Biochemist: A glutamate on one of the target's strands faces a lysine, an asparagine and even another glutamate from the binder. The target is a cupin domain-containing protein from Oceanospirillaceae, possibly just one domain of it.

Target sequence: MTTVLRLTETPATDLVPADGASAGNPMEGVSELFESDQHSAFAGSWYCSQGQITVEDYPFDEVCFITEGKVGITDLDSGVEEIFTAGQAFICRKGTNLLWTVYEDTRKYYVGMPAK

Starting minibinder: KVATEEDLRELYRKVRPYIEGYKRGDMDAIREVYKEVLRFKIELNPNDEISKRHLELVENLSDEELEEFVERKAELVFNVKRMLRRLEREFGNE

A model of the two together, with the target as the first chain:
Amino acid sequence: MTTVLRLTETPATDLVPADGASAGNPMEGVSELFESDQHSAFAGSWYCSQGQITVEDYPFDEVCFITEGKVGITDLDSGVEEIFTAGQAFICRKGTNLLWTVYEDTRKYYVGMPAK
Amino acid sequence: KVATEEDLRELYRKVRPYIEGYKRGDMDAIREVYKEVLRFKIELNPNDEISKRHLELVENLSDEELEEFVERKAELVFNVKRMLRRLEREFGNE
């Protein structure tokens, strides 16, 4: 039984085209590493190459911790972009309409949770 | 392990009969889609303990319990929708 679970980075191999790609050909990898039955929360790691991804009606609240690279998050309703690089973090809220601009190969750890 | 094109085509053949029911909210179709996608994920990675747990639940929950399960498992729901969109894009015109 493991009492501390290590979150490991997604390898930059075995990538697939990112769902919701709206510019370029971003290639994506995901490692689903944890799920909490008690809180309906989940965690993992992510890798994505350069490109843009549109996510309308964001499916959950998600905390994203960028460990490598550069990503811009644009609120499509306001047009305002915020840019994040390694060591920075942000929250994507459920129900928002967001554009992810992946400026270069980017990695994150994430924690997601359903919201009402 | 990466799915080959033939692996994905075989998955599409298994889920294709249920895609319209899945979109309509037919719980029998939803169960079958989830079962096949989860089995596929486990075949690609036999150490995927999260998917194994989900498969056991999907196979054994009542329709009402499954409906509640799906509402709580947001990452699974997102991944199944993403896989179906990919399969329809790649094989839906064949």
């Amino acid at each position: 039984m493991t009492t501390v679970l290590r979150l490991t980075e997604t390898p930059a191999t075995d990538l697939v085209p990112a769902d919701g790609a709206s510019a370029g050909n971003p290639m994506e990898g995901v490692s689903e590493l944890f799920e909490s039955d008690q809180h309906s929360a989940f965690a993992g790691s992510w890798y994505c190459s350069q490109g843009q991804i549109t996510v309308e009606d964001y499916p959950f609240d998600e905390v994203c911790f960028i460990t490598e690279g550069k990503v811009g998050i644009t609120d499509l309703d306001s047009g305002v972009e915020e840019i994040f690089t390694a060591g920075q973090a942000f929250i994507c809220r459920k129900g928002t309409n967001l554009l992810w601009t992946v400026y270069e190969d980017t990695r994150k750890y994430y924690v997601g949770m359903p919201a009402k | 392990k990466v799915a080959t094109e033939e692996d994905l085509r075989e998955l599409y053949r298994k889920v294709r009969p249920y895609i319209e029911g899945y979109k309509r909210g037919d719980m029998d179709a939803i169960r079958e889609v989830y079962k096949e996608v989860l089995r596929f994920k486990i075949e690609l990675n036999p150490n995927d303990e999260i998917s194994k747990r989900h498969l056991e639940l999907v196979e054994n929950l009542s329709d009402e319990e499954l409906e509640e399960f799906v509402e709580r498992k947001a990452e699974l729901v997102f991944n199944v929708k993403r896989m179906l969109r990919r399969l329809e894009r790649e094989f839906g015109n064949e």

What kind of evidence do we have?

Structural biologist: The structures are computed, and each change in binding is a prediction model's judgment of the interface, not a measurement. That glutamate is the target's Glu32. Every edit is to the binder, and each step is compared with the best design so far, the incumbent.

Biochemist: What happens with proline in place of Lys41 and glutamate in place of Lys73?

Structural biologist: A large predicted loss, with no reliable binding pose. Lys41, in helix 2, forms a salt bridge with the target's Glu32, and Lys73, in a loop, pairs with its Glu35 and Asp37. Proline could disrupt the helix and glutamate could repel those acids, but their effects can't be separated.

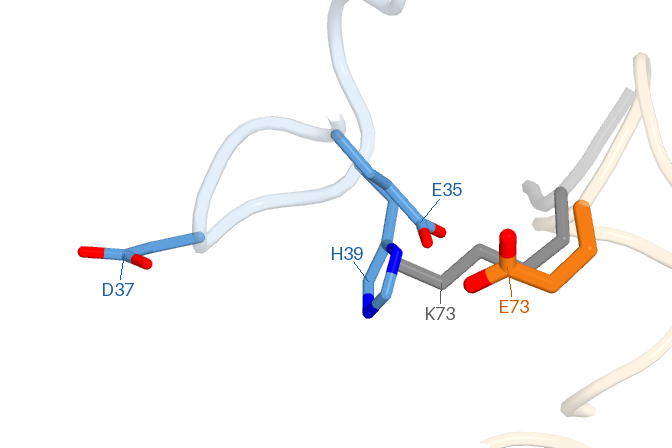
Glutamate in place of Lys73 near Glu35, Asp37 and His39, with the old side chain gray, the new one orange and target residues blue. Only one of the repeated predictions is pictured each time, with dashes for its possible hydrogen bonds; the description keeps to bonds found in a majority of the models.

Biochemist: Leucine in place of both Glu75 and Phe78?

Structural biologist: That is predicted to be very damaging, and the pose becomes uncertain. Both sit in helix 5. Glu75 lies against the target's Glu32, Phe42 and Tyr110 and hydrogen-bonds to the tyrosine, while Phe78 covers its Pro59 and Phe60. Leucine offers neither that hydrogen bond nor a broad ring, and either could matter.

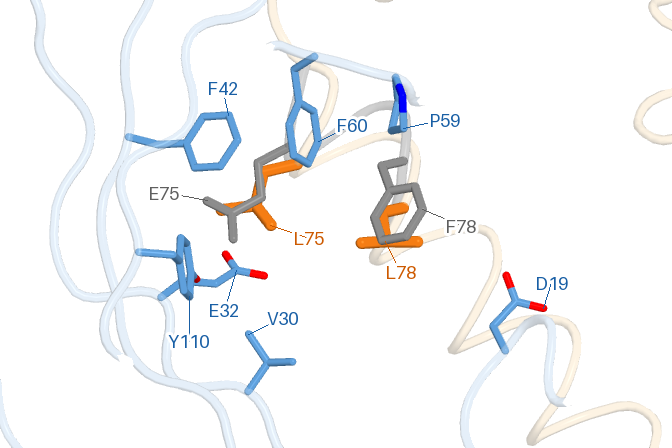
Leucines in place of Glu75 and Phe78, with target residues including Glu32, Pro59, Phe60 and Tyr110.

Biochemist: And phenylalanine alone in place of Glu75?

Structural biologist: It is predicted to destabilize the complex greatly, leaving no dependable pose. Removing an acid beside the target's Glu32 looks attractive, but I infer that the glutamate's fit and polar contact outweigh the repulsion.

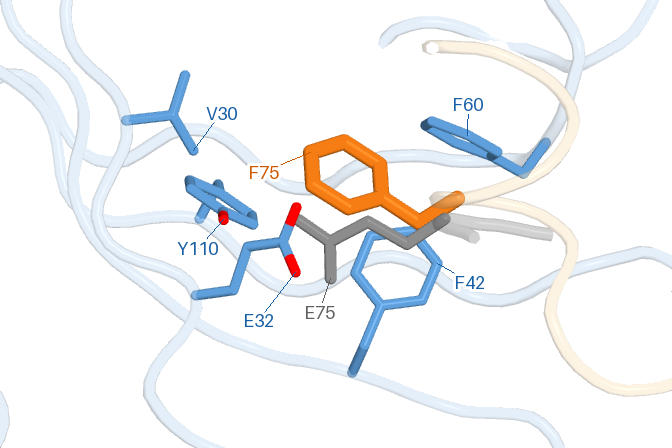
Phenylalanine in place of Glu75, among the target's Glu32, Phe42, Phe60 and Tyr110.

Biochemist: Histidine in place of Lys73?

Structural biologist: It is predicted to be tolerated, with essentially no change, so the incumbent stays. The salt bridges to the target's Glu35 and Asp37 give way to a hydrogen bond with Glu35. A polar partner for that acid may be enough.

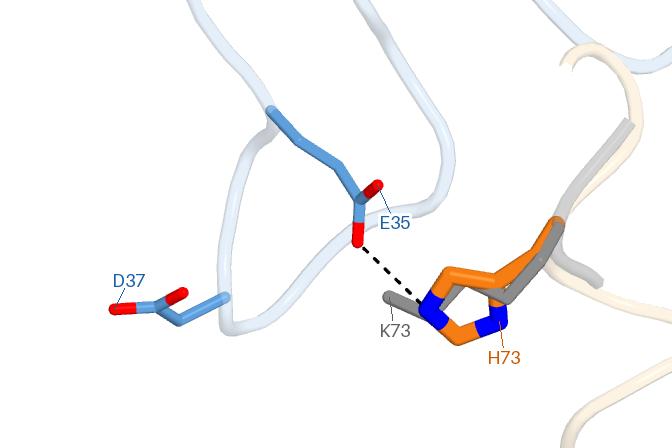
Histidine in place of Lys73, beside the target's Glu35 and Asp37.

Biochemist: Aspartate in place of Glu75, with glutamate in place of Arg82?

Structural biologist: The predicted loss is large, and the binder can't be placed with confidence. Aspartate keeps the charge but shortens the reach. Arg82, in helix 5, touches the target's Asp19 and pairs with its Glu28, so reversing that charge plausibly hurts, though neither edit is isolated.

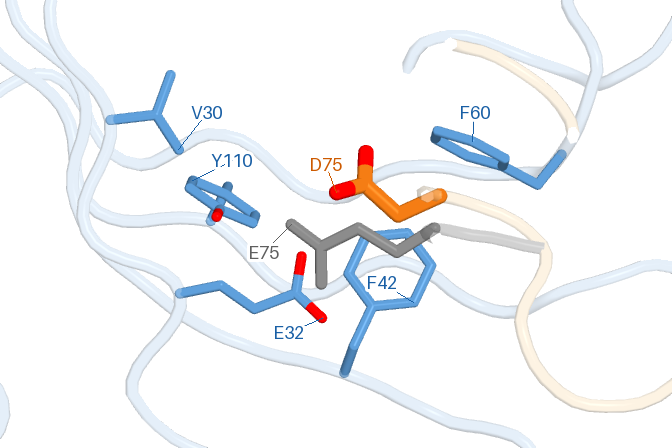
Aspartate in place of Glu75, near the target's Glu32, Phe42 and Tyr110.

Biochemist: What about leucine in place of Lys73 and tyrosine in place of Glu75?

Structural biologist: Together they are predicted to be severely damaging, with no trustworthy pose. Leucine can't pair with the target's Glu35 or Asp37, and tyrosine brings a bulky ring to the glutamate's spot by Tyr110. Either may be responsible.

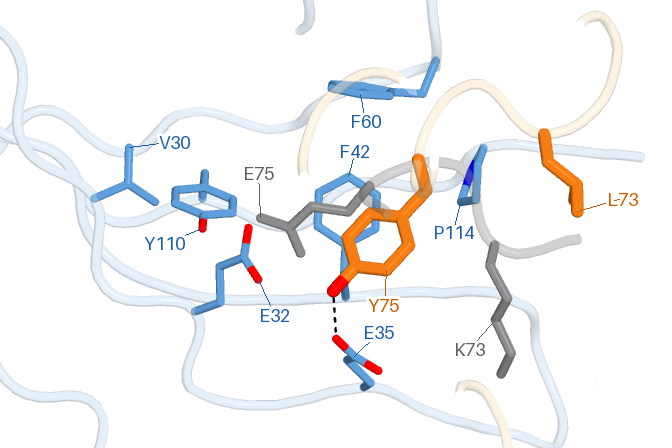
Leucine in place of Lys73 and tyrosine in place of Glu75, with target residues including Glu32, Glu35 and Tyr110.

Biochemist: Arginine in place of Lys41?

Structural biologist: A clear predicted loss, though milder than the earlier ones, and the pose is unresolved. Arginine could in principle keep the salt bridge to the target's Glu32, so the contacts don't explain this. Its larger head may fit less well.

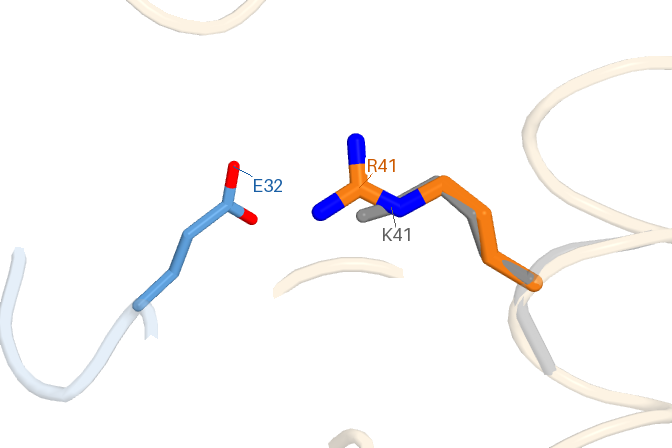
Arginine in place of Lys41 near the target's Glu32, with the variant laid onto the earlier design's pose.

Biochemist: Tryptophan in place of Phe78, and lysine in place of Arg82?

Structural biologist: This pair is predicted to stabilize the complex, and it becomes the incumbent. Tryptophan keeps the target's Pro59 and Phe60 and also reaches Val55. Lysine preserves the Asp19 contact and the Glu28 salt bridge, while the binder's Arg53 gains a bridge to the target's Asp37. Wider hydrophobic coverage is a plausible reason, but the edits share the credit.

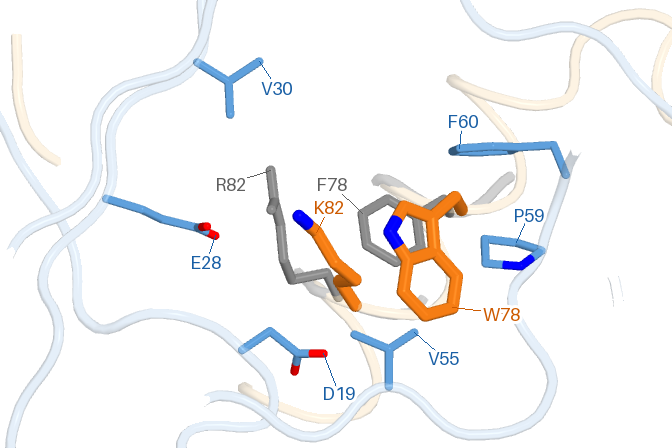
Tryptophan in place of Phe78 and lysine in place of Arg82, with the target's Asp19, Glu28, Val55, Pro59 and Phe60.

Biochemist: Next, methionine in place of Ile50 and tyrosine in place of Arg86?

Structural biologist: A predicted gain, and both are carried forward. In helix 3, the incumbent's isoleucine contacts the target's Phe34, whereas methionine stretches along Glu32, Leu33, Phe34 and Glu35. In helix 5, arginine only grazes the target's Val16 and Pro17, whereas tyrosine rests against Pro17 and Asp19, with a backbone hydrogen bond to the latter.

Elsewhere, the binder's Lys1 and Val2 pair backbone to backbone with the target's Thr13, and Val2 shifts from Asp14 to Leu15. The binder's Asp48 no longer sits near Glu32, and the Arg53 bridge goes. I can't assign the gain to one edit.

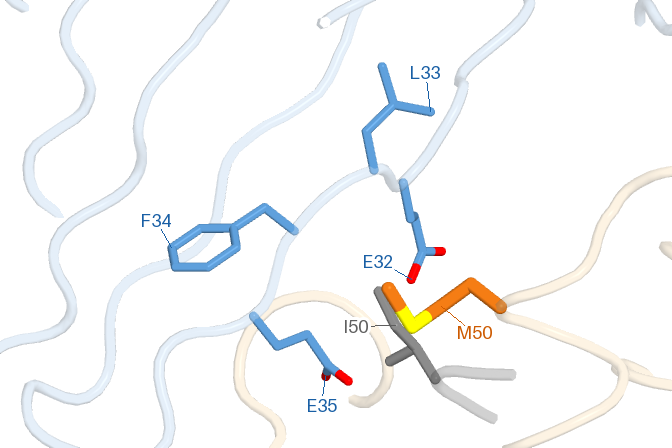
Methionine in place of Ile50, along the target's Glu32, Leu33, Phe34 and Glu35.

Biochemist: Aspartate in place of Lys1, plus tyrosine in place of Phe40?

Structural biologist: They are predicted to destabilize the complex sharply. The terminal lysine makes backbone hydrogen bonds with the target's Thr13 and Leu15, while aspartate holds no lasting contact, perhaps repelled by the acidic loop. Either ring at position 40, in helix 2, merely brushes the target's Val16. The binder's Tyr86 also lets go of Asp19, and the cause could be either edit.

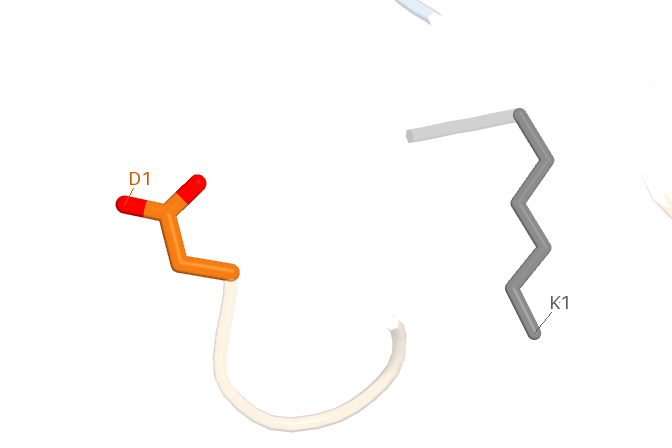
Aspartate in place of Lys1, with the old binder laid onto the new pose and no target residue close enough to draw.

Biochemist: Valine in place of Met50, and phenylalanine in place of Tyr86?

Structural biologist: That brings a large predicted loss. The shorter valine keeps the target's Glu32 and Leu33 but misses Phe34 and Glu35. Phenylalanine still meets Pro17 and Asp19, without the hydrogen bond. Reach and the hydroxyl may both count.

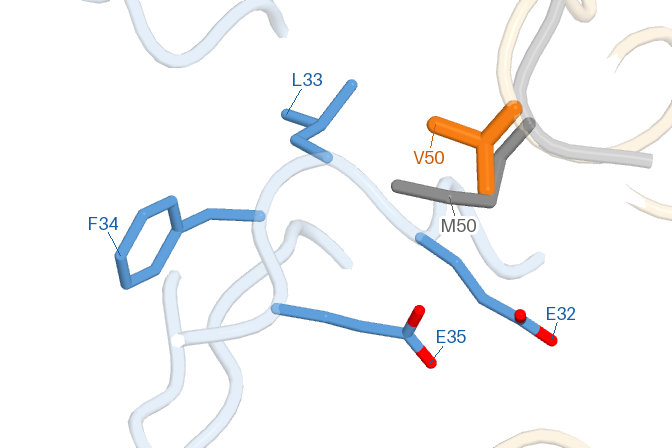
Valine in place of Met50, beside the target's strand from Glu32 to Glu35.

Biochemist: Glycine in place of Ala74, with histidine in place of Lys82?

Structural biologist: The combination is predicted to be highly damaging. Alanine sits against the target's Pro114, while glycine only skims it and Phe42, and may loosen helix 5. Histidine hydrogen-bonds to the target's Asp19 but gives up the Glu28 salt bridge. The binder's Met50 and Lys73 also lose Glu35, so the disturbance spreads beyond the edited positions.

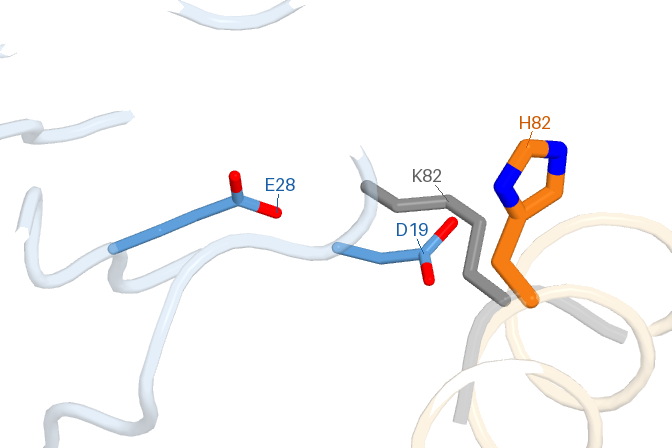
Histidine in place of Lys82, near the target's Asp19 and Glu28.

Biochemist: Threonine in place of Ala3, and leucine in place of Asn45?

Structural biologist: The predicted loss is substantial. Both are loop positions. Threonine still touches the target's Val16, but a side-chain hydrogen bond to the backbone of Leu15 replaces alanine's backbone pairing. Leucine touches the target's Asp14 without asparagine's hydrogen bond. The binder's Val2 also leaves Leu15, and Tyr86 loses its bond to Asp19, suggesting a poorer hold on this whole loop.

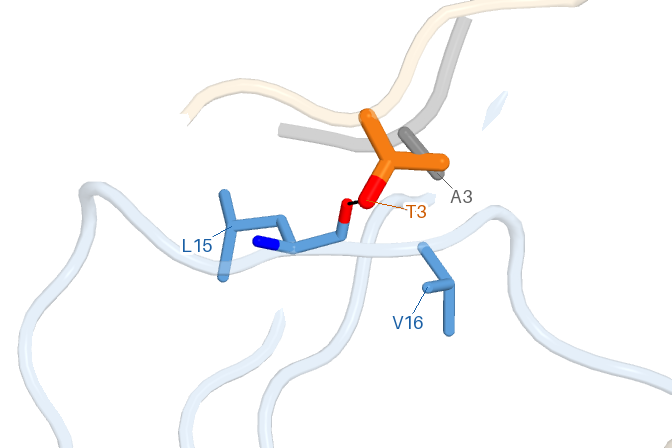
Threonine in place of Ala3, beside the target's Leu15 and Val16.

Biochemist: Glutamine in place of Met50, with aspartate in place of Glu75?

Structural biologist: These are predicted to destabilize the complex considerably. Glutamine makes only glancing contact with the target's Glu32 and Leu33, and the binder's His54 and Lys73 lose their polar bonds to Glu35. Aspartate keeps the glutamate's contacts, including the Tyr110 hydrogen bond, and the binder's Ala74 gains Phe42. That points toward position 50, without clearing the aspartate.

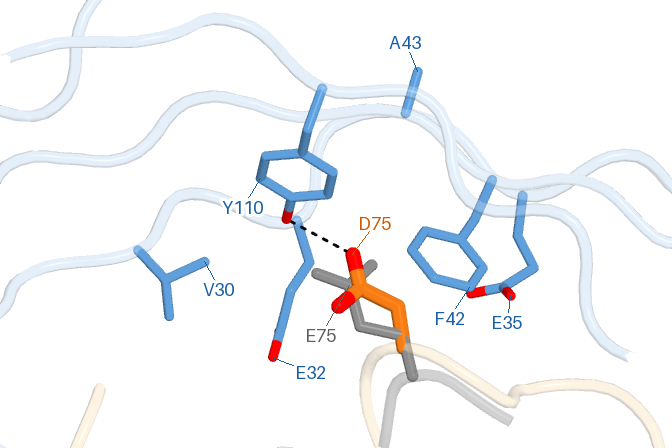
Aspartate in place of Glu75, with target residues including Glu32, Phe42 and Tyr110.

Biochemist: Asparagine in place of Val2?

Structural biologist: This edit is predicted to be advantageous and joins the incumbent. Valine pairs with the backbone of the target's Thr13 and touches Leu15. Asparagine instead hydrogen-bonds to the backbone of Asp14 and Leu15 and lies against Leu15 and Met27. The binder's Lys1 loses Thr13, while its Leu44 gains Asp14. An amide probably suits the loop's exposed backbone, which valine's side chain can't hydrogen-bond to.

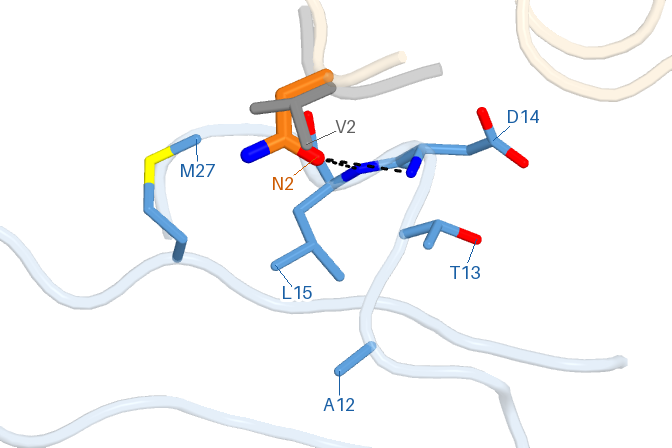
Asparagine in place of Val2, among the target's Thr13, Asp14, Leu15 and Met27.

Biochemist: Alanine in place of Lys73, and leucine in place of Glu75?

Structural biologist: A heavy predicted loss. Alanine forfeits the salt bridges and scarcely reaches the target's Glu35 and His39. Leucine adds contact with Phe60 but drops the Tyr110 hydrogen bond. The binder's Lys41 and Asn79 both lose their bonds to Glu32, as does Tyr86 to Asp19. Glu75 may help organize the polar network around Glu32, though alanine confounds the test.

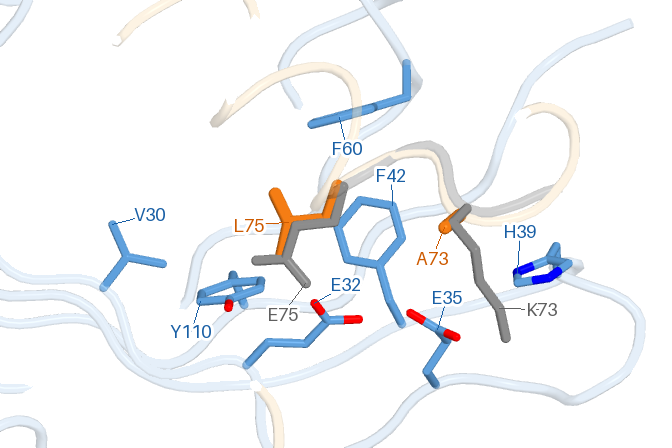
Alanine in place of Lys73 and leucine in place of Glu75, with target residues including Glu32, Glu35, Phe60 and Tyr110.

Biochemist: Alanine in place of Arg72, and phenylalanine in place of Glu75?

Structural biologist: They are predicted to be strongly damaging. Arg72, in helix 4, gives up only a faint contact with the target's Asp37. Phenylalanine adds Val30 and Phe60 but lacks the Tyr110 hydrogen bond. Meanwhile the binder's Lys41 loses Glu32, Ala74 loses Pro114 and Trp78 loses Val55. The ring is the likelier cause, since it also produces a predicted loss alone in the starting design.

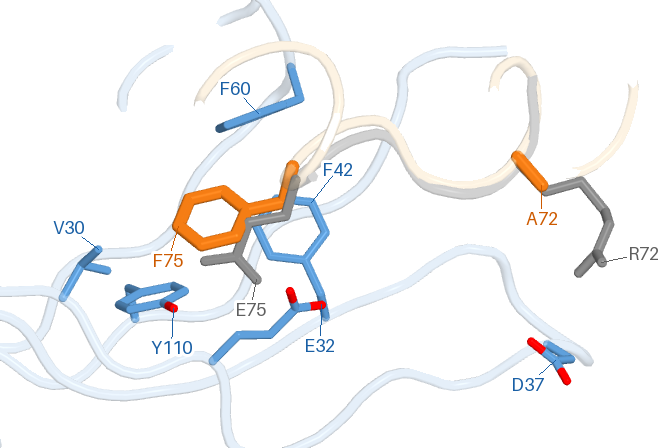
Alanine in place of Arg72 and phenylalanine in place of Glu75, with target residues including Glu32, Asp37, Phe60 and Tyr110.

Biochemist: Asparagine in place of Met50?

Structural biologist: By itself, that gives a large predicted loss. Asparagine hydrogen-bonds to the target's Glu32 but abandons methionine's contacts with Phe34 and Glu35, and the binder's Leu44 leaves Asp14. Considering isoleucine, valine and glutamine too, I infer that this position needs both length and nonpolar character.

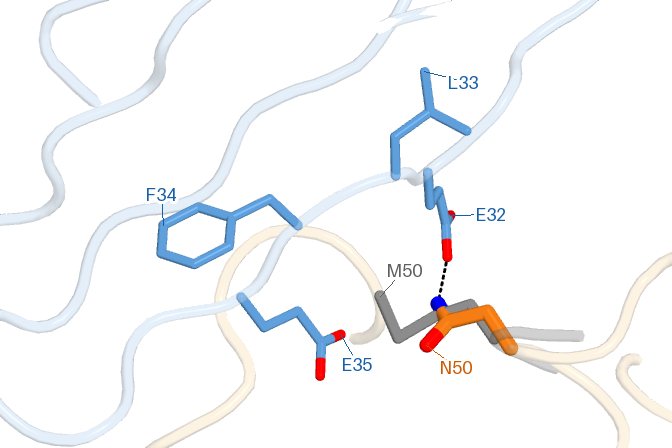
Asparagine in place of Met50, beside the target's Glu32, Leu33, Phe34 and Glu35.

Biochemist: Which design comes out best overall?

Structural biologist: The incumbent carrying Asn2, Met50, Trp78, Lys82 and Tyr86. It shows a large predicted gain over the start, with a confidently modelled interface.

Final sequence: KNATEEDLRELYRKVRPYIEGYKRGDMDAIREVYKEVLRFKIELNPNDEMSKRHLELVENLSDEELEEFVERKAELVWNVKKMLRYLEREFGNE

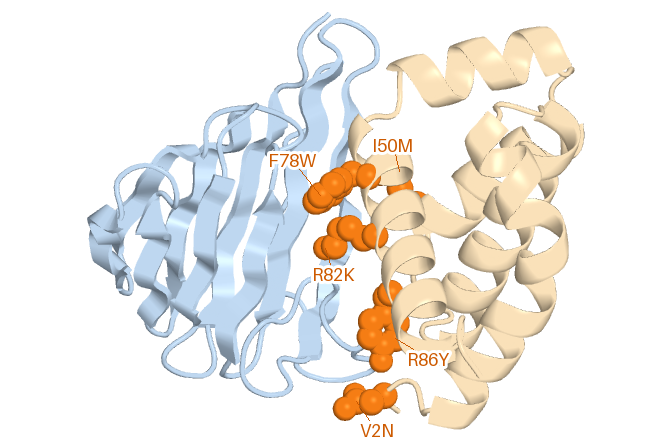
The whole final complex, with the target pale blue, the binder pale orange and the side chains that differ from the start as orange spheres.

Biochemist: So what does this target want from a binder?

Structural biologist: The predictions favor polar partners for its acids: Lys41 and Asn79 for the target's Glu32, His54 and Lys73 for Glu35, Lys82 for Glu28, and Arg85 for Asp19. Histidine is tolerated at position 73 in the starting design. They also favor keeping the binder's Glu75 against the target's Tyr110, despite the like charge nearby.

The favored nonpolar contacts come from a long, flexible Met50 along the target's Phe34 strand, a broad Trp78 over Val55, Pro59 and Phe60, and a small Ala74 against Pro114. The target's loop from Asp14 to Asp19 is best served by hydrogen bonds from the binder's Asn2, the backbone of Lys1 and Ala3, and Tyr86.

The predictions argue against arginine at binder position 41, short or polar side chains at 50, and hydrophobic ones at 75. With less certainty, because those edits come in pairs, they also argue against acids at 1, 73 and 82.